# Reading a Nanobody Interface on a RelE/ParE Family Toxin

## The starting design and how it sits

The starting design is a nanobody of 116 residues, posed against a type II toxin-antitoxin system RelE/ParE family toxin from unclassified Alphaproteobacteria. Toxins of this family are the harmful halves of bacterial toxin-antitoxin pairs. Both chains are numbered sequentially, so the nanobody numbers follow no antibody scheme.

Target sequence: MTSVRWTHSARRDYRNVLEWLNDRNPTAATRTADRIDDRLALLARMPQMGRSGRVEGTRELVISRTRYLVVYRFEETTDQILIVRLLHGAQRWPPG

Starting nanobody sequence: EVQLVESGGGLVQAGGSLRLFCAASGFTVSGLNMAWLRQAPGKRREWVALISSDDSTYYADSVKDRFTISRDNAKNTVSLQMNSLKPEDTAIYFCARITRSGGLLWGQGTQVTVSS

This is the structural model for those sequences.
Amino acid sequence: MTSVRWTHSARRDYRNVLEWLNDRNPTAATRTADRIDDRLALLARMPQMGRSGRVEGTRELVISRTRYLVVYRFEETTDQILIVRLLHGAQRWPPG
Amino acid sequence: EVQLVESGGGLVQAGGSLRLFCAASGFTVSGLNMAWLRQAPGKRREWVALISSDDSTYYADSVKDRFTISRDNAKNTVSLQMNSLKPEDTAIYFCARITRSGGLLWGQGTQVTVSS
Repeated sequence: MTSVRWTHSARRDYRNVLEWLNDRNPTAATRTADRIDDRLALLARMPQMGRSGRVEGTRELVISRTRYLVVYRFEETTDQILIVRLLHGAQRWPPG
Repeated sequence: EVQLVESGGGLVQAGGSLRLFCAASGFTVSGLNMAWLRQAPGKRREWVALISSDDSTYYADSVKDRFTISRDNAKNTVSLQMNSLKPEDTAIYFCARITRSGGLLWGQGTQVTVSS
């Protein structure tokens, strides 16, 4: 099974998303967390699941029924996934 | 008793089409993460296509735009439509259920052979 690691930025992205949602709608926060975790479990099985990313060397996985997008790299030689960012649809990517 | 049975494999010429079927018993395929994998001789089993719990579909780069995964809840089956087949698609194809923990339940597979 492919290992999944998170950049510091991606961990911060995830925390910020959940904090923002919990402040406004705790039920939506729980549902969003569950959807993200489910998709990441699938991604660990199917690393090519995401589309080719806008930044070279990355792939992008849309989290269905949410406005969130996971940006990741898949390193075939080490069988590792690195989660680079978790973005809301209104956020710029790549940064200017 | 939980079981997946694949069918529809066979010999086909390059450029041809084939449709695989996966019949589930002991559980319903509706709302589950289901996948097709394949294994060519001497190679590791590789992912081909996925239909997620919300019916979103995903494909390996090598089969994108040629293969289509779909679900038939009435017949309790998952299918894989394979178009524009290449000799590199020759493999045993397995249907799999992906559990919430990421585990796999899969069948015995069906052979697809694509001649040049």

Everything here is computed: structure prediction supplies the poses and also the basis for ranking them, and no assay has tested any mutant.

The nanobody faces a target helix carrying Arg35, Asp38, Arg39, Leu42 and Arg45, plus the loop after it, with Met46, Gln48 and Met49. In CDR1, binder Asn33 rests against target Leu42. In CDR2, binder Leu50 sits on Leu42 and Met49, Asp54 forms a salt bridge with Arg39 and a hydrogen bond to Ser64, and Tyr58 covers Met49 and Leu61. In CDR3, binder Ile98 meets Leu42, the Gly102 backbone hydrogen bonds to Arg45, and Leu104 lies against Arg45. Two framework residues help: Trp47 contacts Met46 and Gln48, while Asp61 pairs with Arg59 and hydrogen bonds to Gln48 through its backbone.

This design is the first running best. Each mutant below is built on the running best of its moment.

## CDR2 and the end of CDR3

The first mutant carries Leu50→Glu. Leu50 is the CDR2 residue nestled against target Leu42 and Met49. Predicted affinity annotation (Leu50→Glu): decline from the running best. The model does not place Glu50 with confidence, so its new contacts are unknown. A likely reason is that a charged side chain suits this greasy patch poorly. The starting design stays the running best.

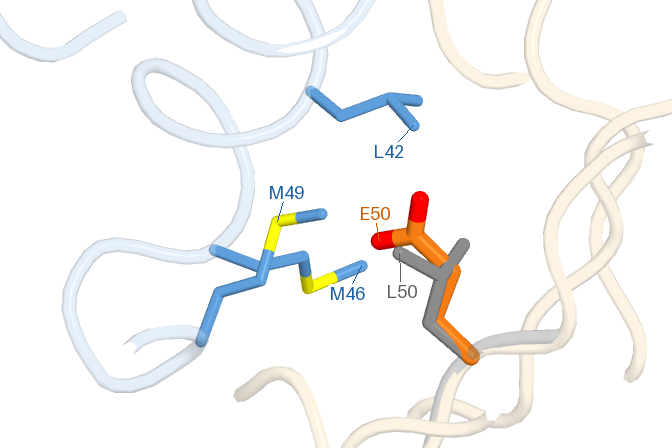
Leu50→Glu, laid onto the earlier design's pose, with the old side chain in gray, the new one in orange and target Leu42, Met46 and Met49 in blue. In every panel, a dashed line is a polar contact in that particular model; the text goes by what most predictions agree on, which may be fewer bonds.

Next comes Leu104→Met, at the end of CDR3, where Leu104 lies against target Arg45. It is Leu104→Met that is being evaluated, and the resulting binder is predicted to be about as tight a binder of the target as the running best. Met104 keeps the contact with Arg45, as might be expected when one flexible, nonpolar side chain replaces another of similar size. The mutation is not carried forward.

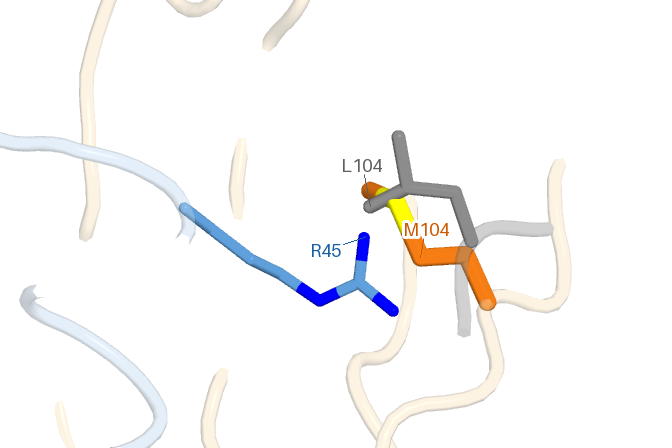
Leu104→Met beside target Arg45.

This mutant has two mutations in CDR2, Asp54→Tyr and Ser56→His. Asp54 holds Arg39 by charge and Ser64 by a hydrogen bond; Ser56 only grazes Ser64. It is this pair whose consequences for binding are reported here: binding is predicted to worsen, by a large margin. Neither new side chain is placed reliably. Losing the negative charge that met Arg39 is a plausible cause, but the pair cannot be separated. The running best is unchanged.

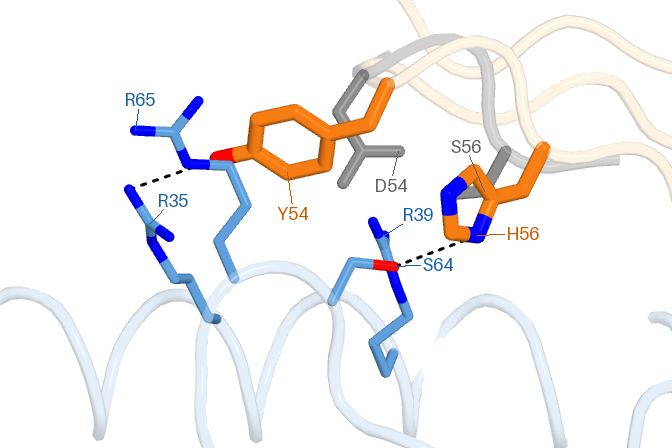
Asp54→Tyr and Ser56→His, near target Arg35, Arg39, Ser64 and Arg65.

The next mutation is Tyr58→Arg, at the far end of CDR2, where Tyr58 covers target Met49 and Leu61. Predicted affinity annotation (Tyr58→Arg): no clear departure from the running best. Yet Arg58 has no steady contact with the target, and the nanobody settles into a different pose. The contacts do not explain how the ranking holds. The starting design is kept.

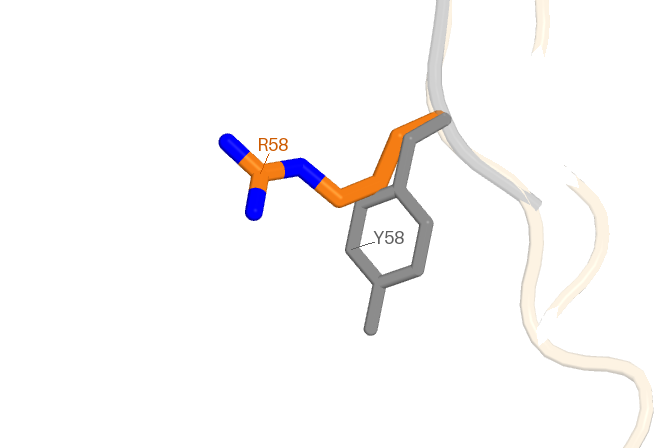
Tyr58→Arg, with the old binder laid onto the new pose and no target residue close enough to be drawn.

The same Tyr58, with the same contacts to Met49 and Leu61, is now changed by Tyr58→Gln. It is Tyr58→Gln that is being evaluated, and the resulting binder is predicted to be a looser binder of the target than the running best. Gln58 has no dependable placement. Gln is smaller than Tyr and lacks its ring, so it probably covers the nonpolar patch less well. The running best stands.

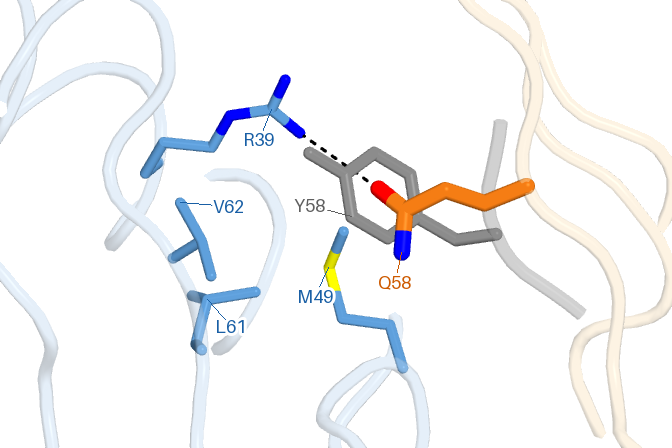
Tyr58→Gln, near target Arg39, Met49, Leu61 and Val62.

## CDR1 and its neighbours

Attention moves to CDR1 with Asn33→Tyr. Asn33 sits against target Leu42. It is Asn33→Tyr whose consequences for binding are reported here: binding is predicted to worsen, and strongly. The position of Tyr33 is uncertain. Tyr is much bulkier than Asn, so crowding is a reasonable guess, though only a guess. The mutation is dropped.

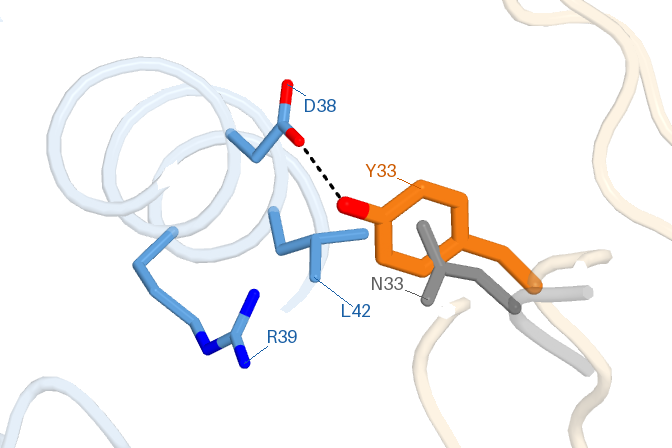
Asn33→Tyr, near target Asp38, Arg39 and Leu42.

Two adjacent CDR2 residues change together here: Ser53→Gln and Asp54→Tyr. Ser53 lightly brushes target Asp38 and Arg39, while Asp54 makes its salt bridge to Arg39 and hydrogen bond to Ser64. Predicted affinity annotation (Ser53→Gln with Asp54→Tyr): decline from the running best. Both new side chains are poorly defined. The mutant again gives up the acid facing Arg39, which may matter, but Gln53 could share the blame. The starting design remains in place.

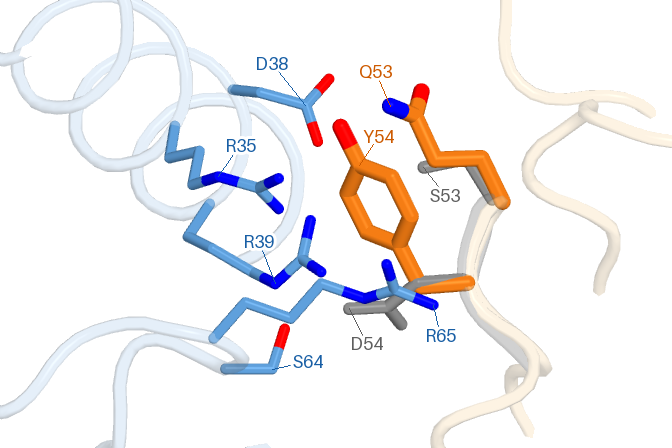
Ser53→Gln and Asp54→Tyr, laid onto the earlier design's pose, near target Arg35, Asp38, Arg39, Ser64 and Arg65.

In CDR3, the mutation is Gly103→Trp. Gly103 has only a glancing contact with target Arg45. It is Gly103→Trp that is being evaluated, and the resulting binder is predicted to be a looser binder of the target than the running best. Trp103 is not confidently positioned. Replacing the smallest residue with the largest probably strains a tight space. The running best does not change.

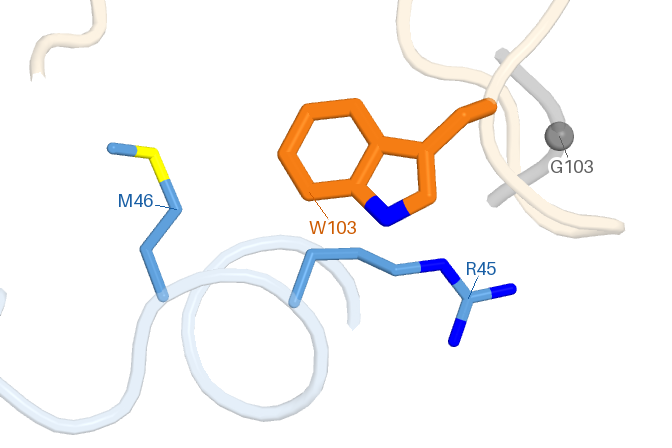
Gly103→Trp, near target Arg45 and Met46.

Back in CDR2, Leu50→Asp revisits the side chain that rests on target Leu42 and Met49. It is Leu50→Asp whose consequences for binding are reported here: binding is predicted to worsen by a wide margin. As with Glu50, the model gives no trustworthy placement. Asp is also charged, and shorter than Glu, so the same mismatch with a nonpolar patch is the likely reason. Leu50 stays.

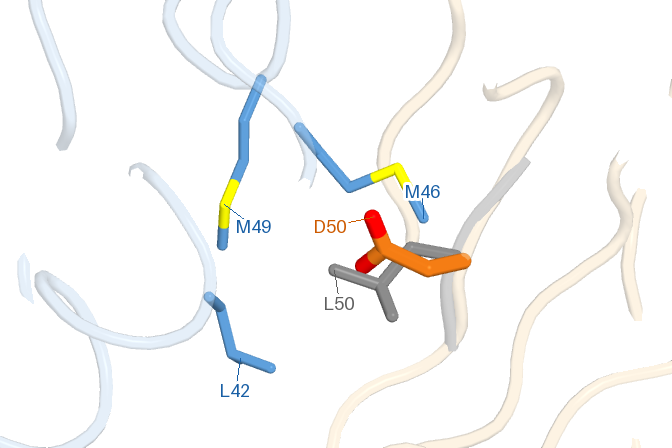
Leu50→Asp, laid onto the earlier design's pose, near target Leu42, Met46 and Met49.

CDR1 is tested again with Asn33→Val, replacing the residue beside target Leu42. Predicted affinity annotation (Asn33→Val): decline from the running best. Val33 has no settled position. Val is nonpolar, so it gives up Asn's capacity for hydrogen bonding, which may count at this mixed surface. Asn33 is retained.

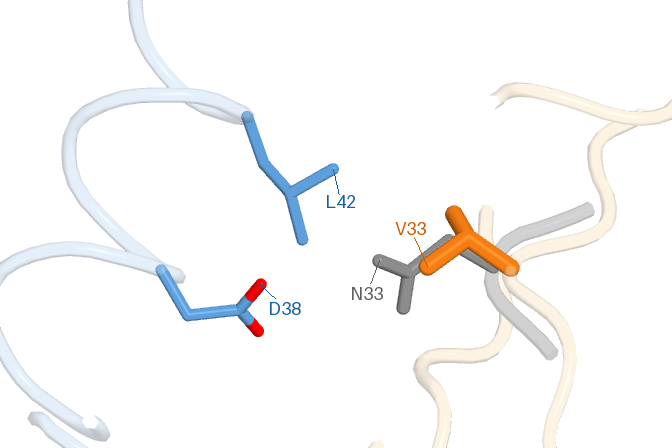
Asn33→Val, near target Asp38 and Leu42.

## The loops facing the charged helix

This mutant carries Ser53→Asp alone. Ser53 has only slight contact with target Asp38 and Arg39. It is Ser53→Asp that is being evaluated, and the resulting binder is predicted to be a much tighter binder of the target than the running best. Asp53 forms salt bridges with Arg35 and Arg39, and this pairing of opposite charges is the likely source of the gain. It comes despite losses: Leu50 no longer touches Leu42, Asp54 lets go of Arg39, and Tyr58 leaves Leu61. Ser53→Asp is carried forward as the new running best.

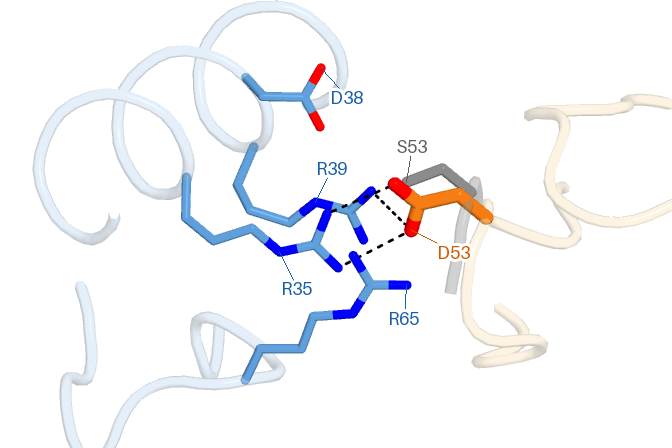
Ser53→Asp, near target Arg35, Asp38, Arg39 and Arg65.

On that background comes Asn33→His, where Asn33 still rests on target Leu42. It is Asn33→His whose consequences for binding are reported here: binding is predicted to improve. His33 hydrogen bonds to Asp38 and lies against both Asp38 and Leu42. A plausible reason is that His offers polarity and an aromatic face together, in a smaller side chain than Tyr. Leu50 also regains Leu42, and Asp54 regains its salt bridge to Arg39. This mutant becomes the running best.

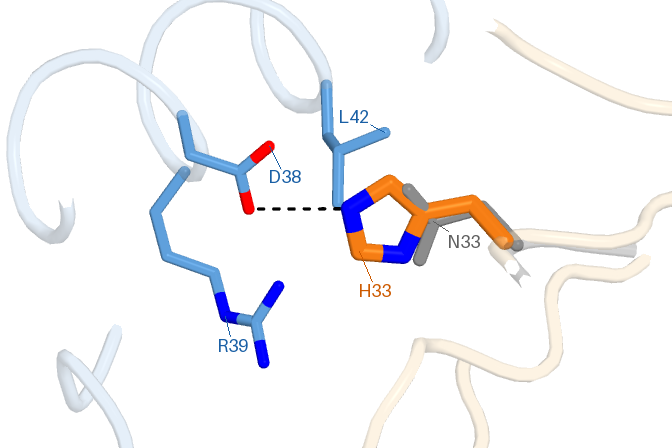
Asn33→His, near target Asp38, Arg39 and Leu42.

## The outer edge of CDR2 and the CDR3 flank

Now Tyr58→Asn is made in the design with Asp53 and His33, where Tyr58 touches target Met49 only. Predicted affinity annotation (Tyr58→Asn): large decline from the running best. Asn58 still contacts Met49 and its side chain hydrogen bonds to the Met49 backbone, but Asp53 and Asp54 both lose their salt bridges to Arg39. The smaller Asn probably covers less of the surface than Tyr did. The mutation is not kept.

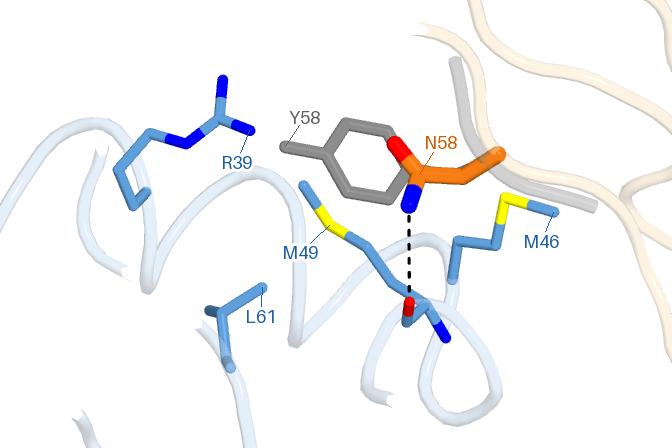
Tyr58→Asn, near target Arg39, Met46, Met49 and Leu61.

Tyr58→His follows at the same position, again replacing a contact with Met49. It is Tyr58→His that is being evaluated, and the resulting binder is predicted to be a far looser binder of the target than the running best. His58 touches Met46 and Met49 and hydrogen bonds to the Met49 backbone, and Asp53 gains a salt bridge to Arg65. These contacts look richer, so they do not explain the decline. Tyr58 stays.

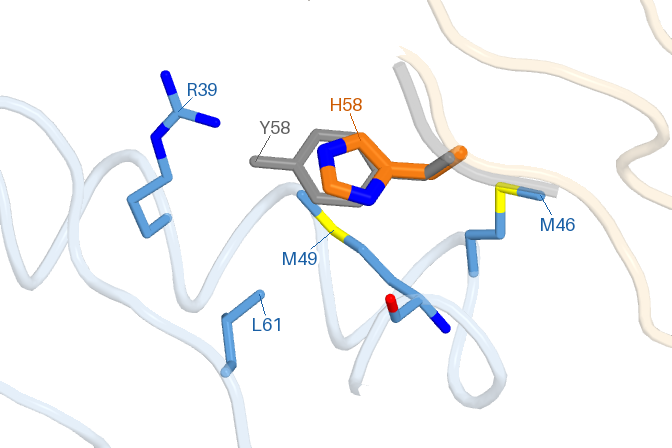
Tyr58→His, near target Arg39, Met46, Met49 and Leu61.

This mutant combines Leu50→Phe in CDR2 with Gly102→Asn in CDR3. Leu50 sits on target Leu42 and Met49; the Gly102 backbone hydrogen bonds to Arg45. It is this combination whose consequences for binding are reported here: binding is predicted to worsen greatly. Phe50 and Asn102 keep those same contacts, and Asp54 even adds a salt bridge to Arg65. The contacts offer no explanation, and neither mutation can be singled out. The running best is unchanged.

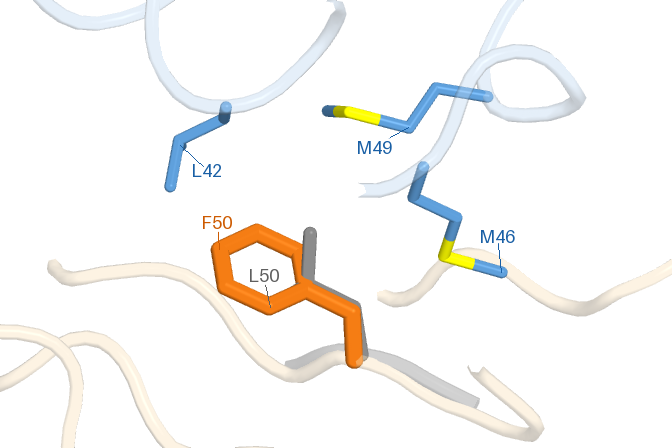
Leu50→Phe, near target Leu42, Met46 and Met49.

Another pair follows, Ser56→Asp in CDR2 and Leu104→Asp in CDR3. Ser56 skims target Ser64, and Leu104 now makes only marginal contact with Arg45. Predicted affinity annotation (Ser56→Asp with Leu104→Asp): improvement over the running best. Asp104 forms a salt bridge with Arg45, a likely contributor, while Asp56 still only skims Ser64. Elsewhere, Asp54 gains Arg65, Ile98 reaches Arg45, and the Thr99 backbone hydrogen bonds to Arg45, as Ser52 loses its hydrogen bond to Arg39 and Gly102 its own to Arg45. The pair was not split, so the credit is shared. Both mutations are carried forward.

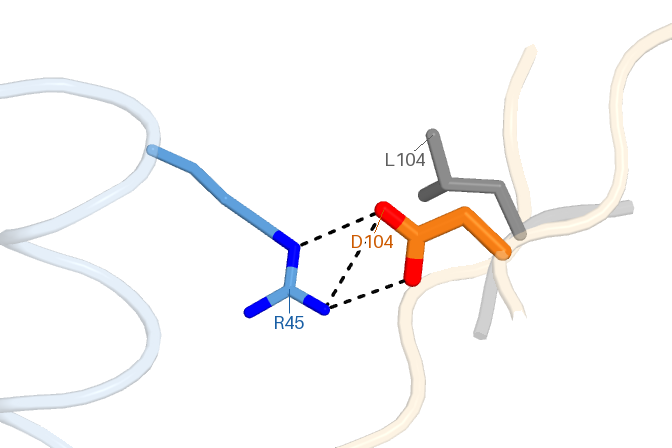
Leu104→Asp beside target Arg45.

Tyr58→Asn returns on this new background, where Tyr58 again contacts target Met49. It is Tyr58→Asn that is being evaluated, and the resulting binder is predicted to be a far looser binder of the target than the running best. Asn58 again touches Met49 and hydrogen bonds to its backbone, and Leu50 gains Met49. No salt bridge is lost this time, so such losses cannot be the whole story; reduced coverage by the smaller side chain remains a possible reason. The mutation is rejected.

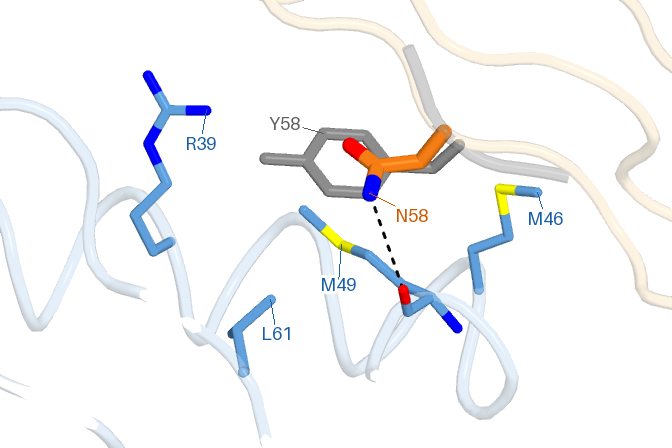
Tyr58→Asn, near target Arg39, Met46, Met49 and Leu61.

## The best design as a whole

The overall best is the design with Asn33→His, Ser53→Asp, Ser56→Asp and Leu104→Asp, predicted to bind far better than the start.

Best nanobody sequence: EVQLVESGGGLVQAGGSLRLFCAASGFTVSGLHMAWLRQAPGKRREWVALISDDDDTYYADSVKDRFTISRDNAKNTVSLQMNSLKPEDTAIYFCARITRSGGDLWGQGTQVTVSS

In its modelled interface, Asp53 pairs with Arg35 and Arg39, Asp54 with Arg35, Arg39 and Arg65, and Asp104 with Arg45. His33 joins Asp38 and Leu42, while Leu50 and Tyr58 cover Leu42 and Met49.

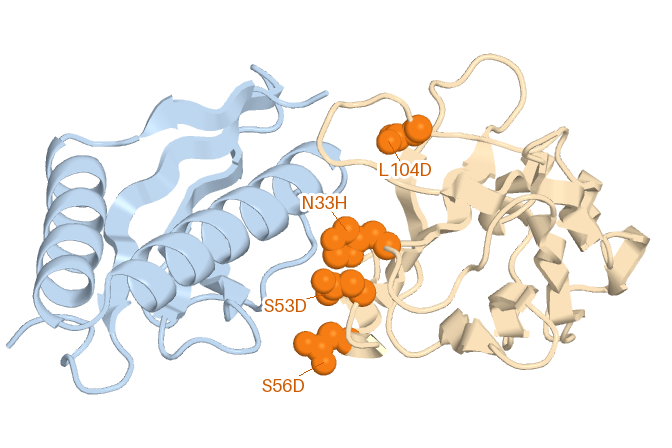
The whole complex, with the target in pale blue, the nanobody in pale orange and the side chains that differ from the start as orange spheres.

## What this target wants from a binder

The predictions favor acidic side chains opposite the target's arginines. Position 53 is the clearest case, since Asp was tested there alone, and its gain comes even though it sits near the like-charged Asp38. Asp54 looks worth keeping, though it was replaced only alongside a neighbour. Asp104 is promising, but it arrived together with Asp56.

At position 33, they favor His, which can meet Asp38 and Leu42 at once; Tyr and Val both fare worse than Asn. At position 50, they favor Leu and speak against acids. Phe is doubtful, having been tried only with Asn102.

At position 58, they favor Tyr over Gln, Asn and His, even when the replacement gains a hydrogen bond. Arg holds level once, but in a different pose. At position 103, they favor Gly over bulky Trp.

The general lesson is to match charge with charge, keep nonpolar contacts nonpolar, and remember that a longer list of contacts does not guarantee a better predicted binder.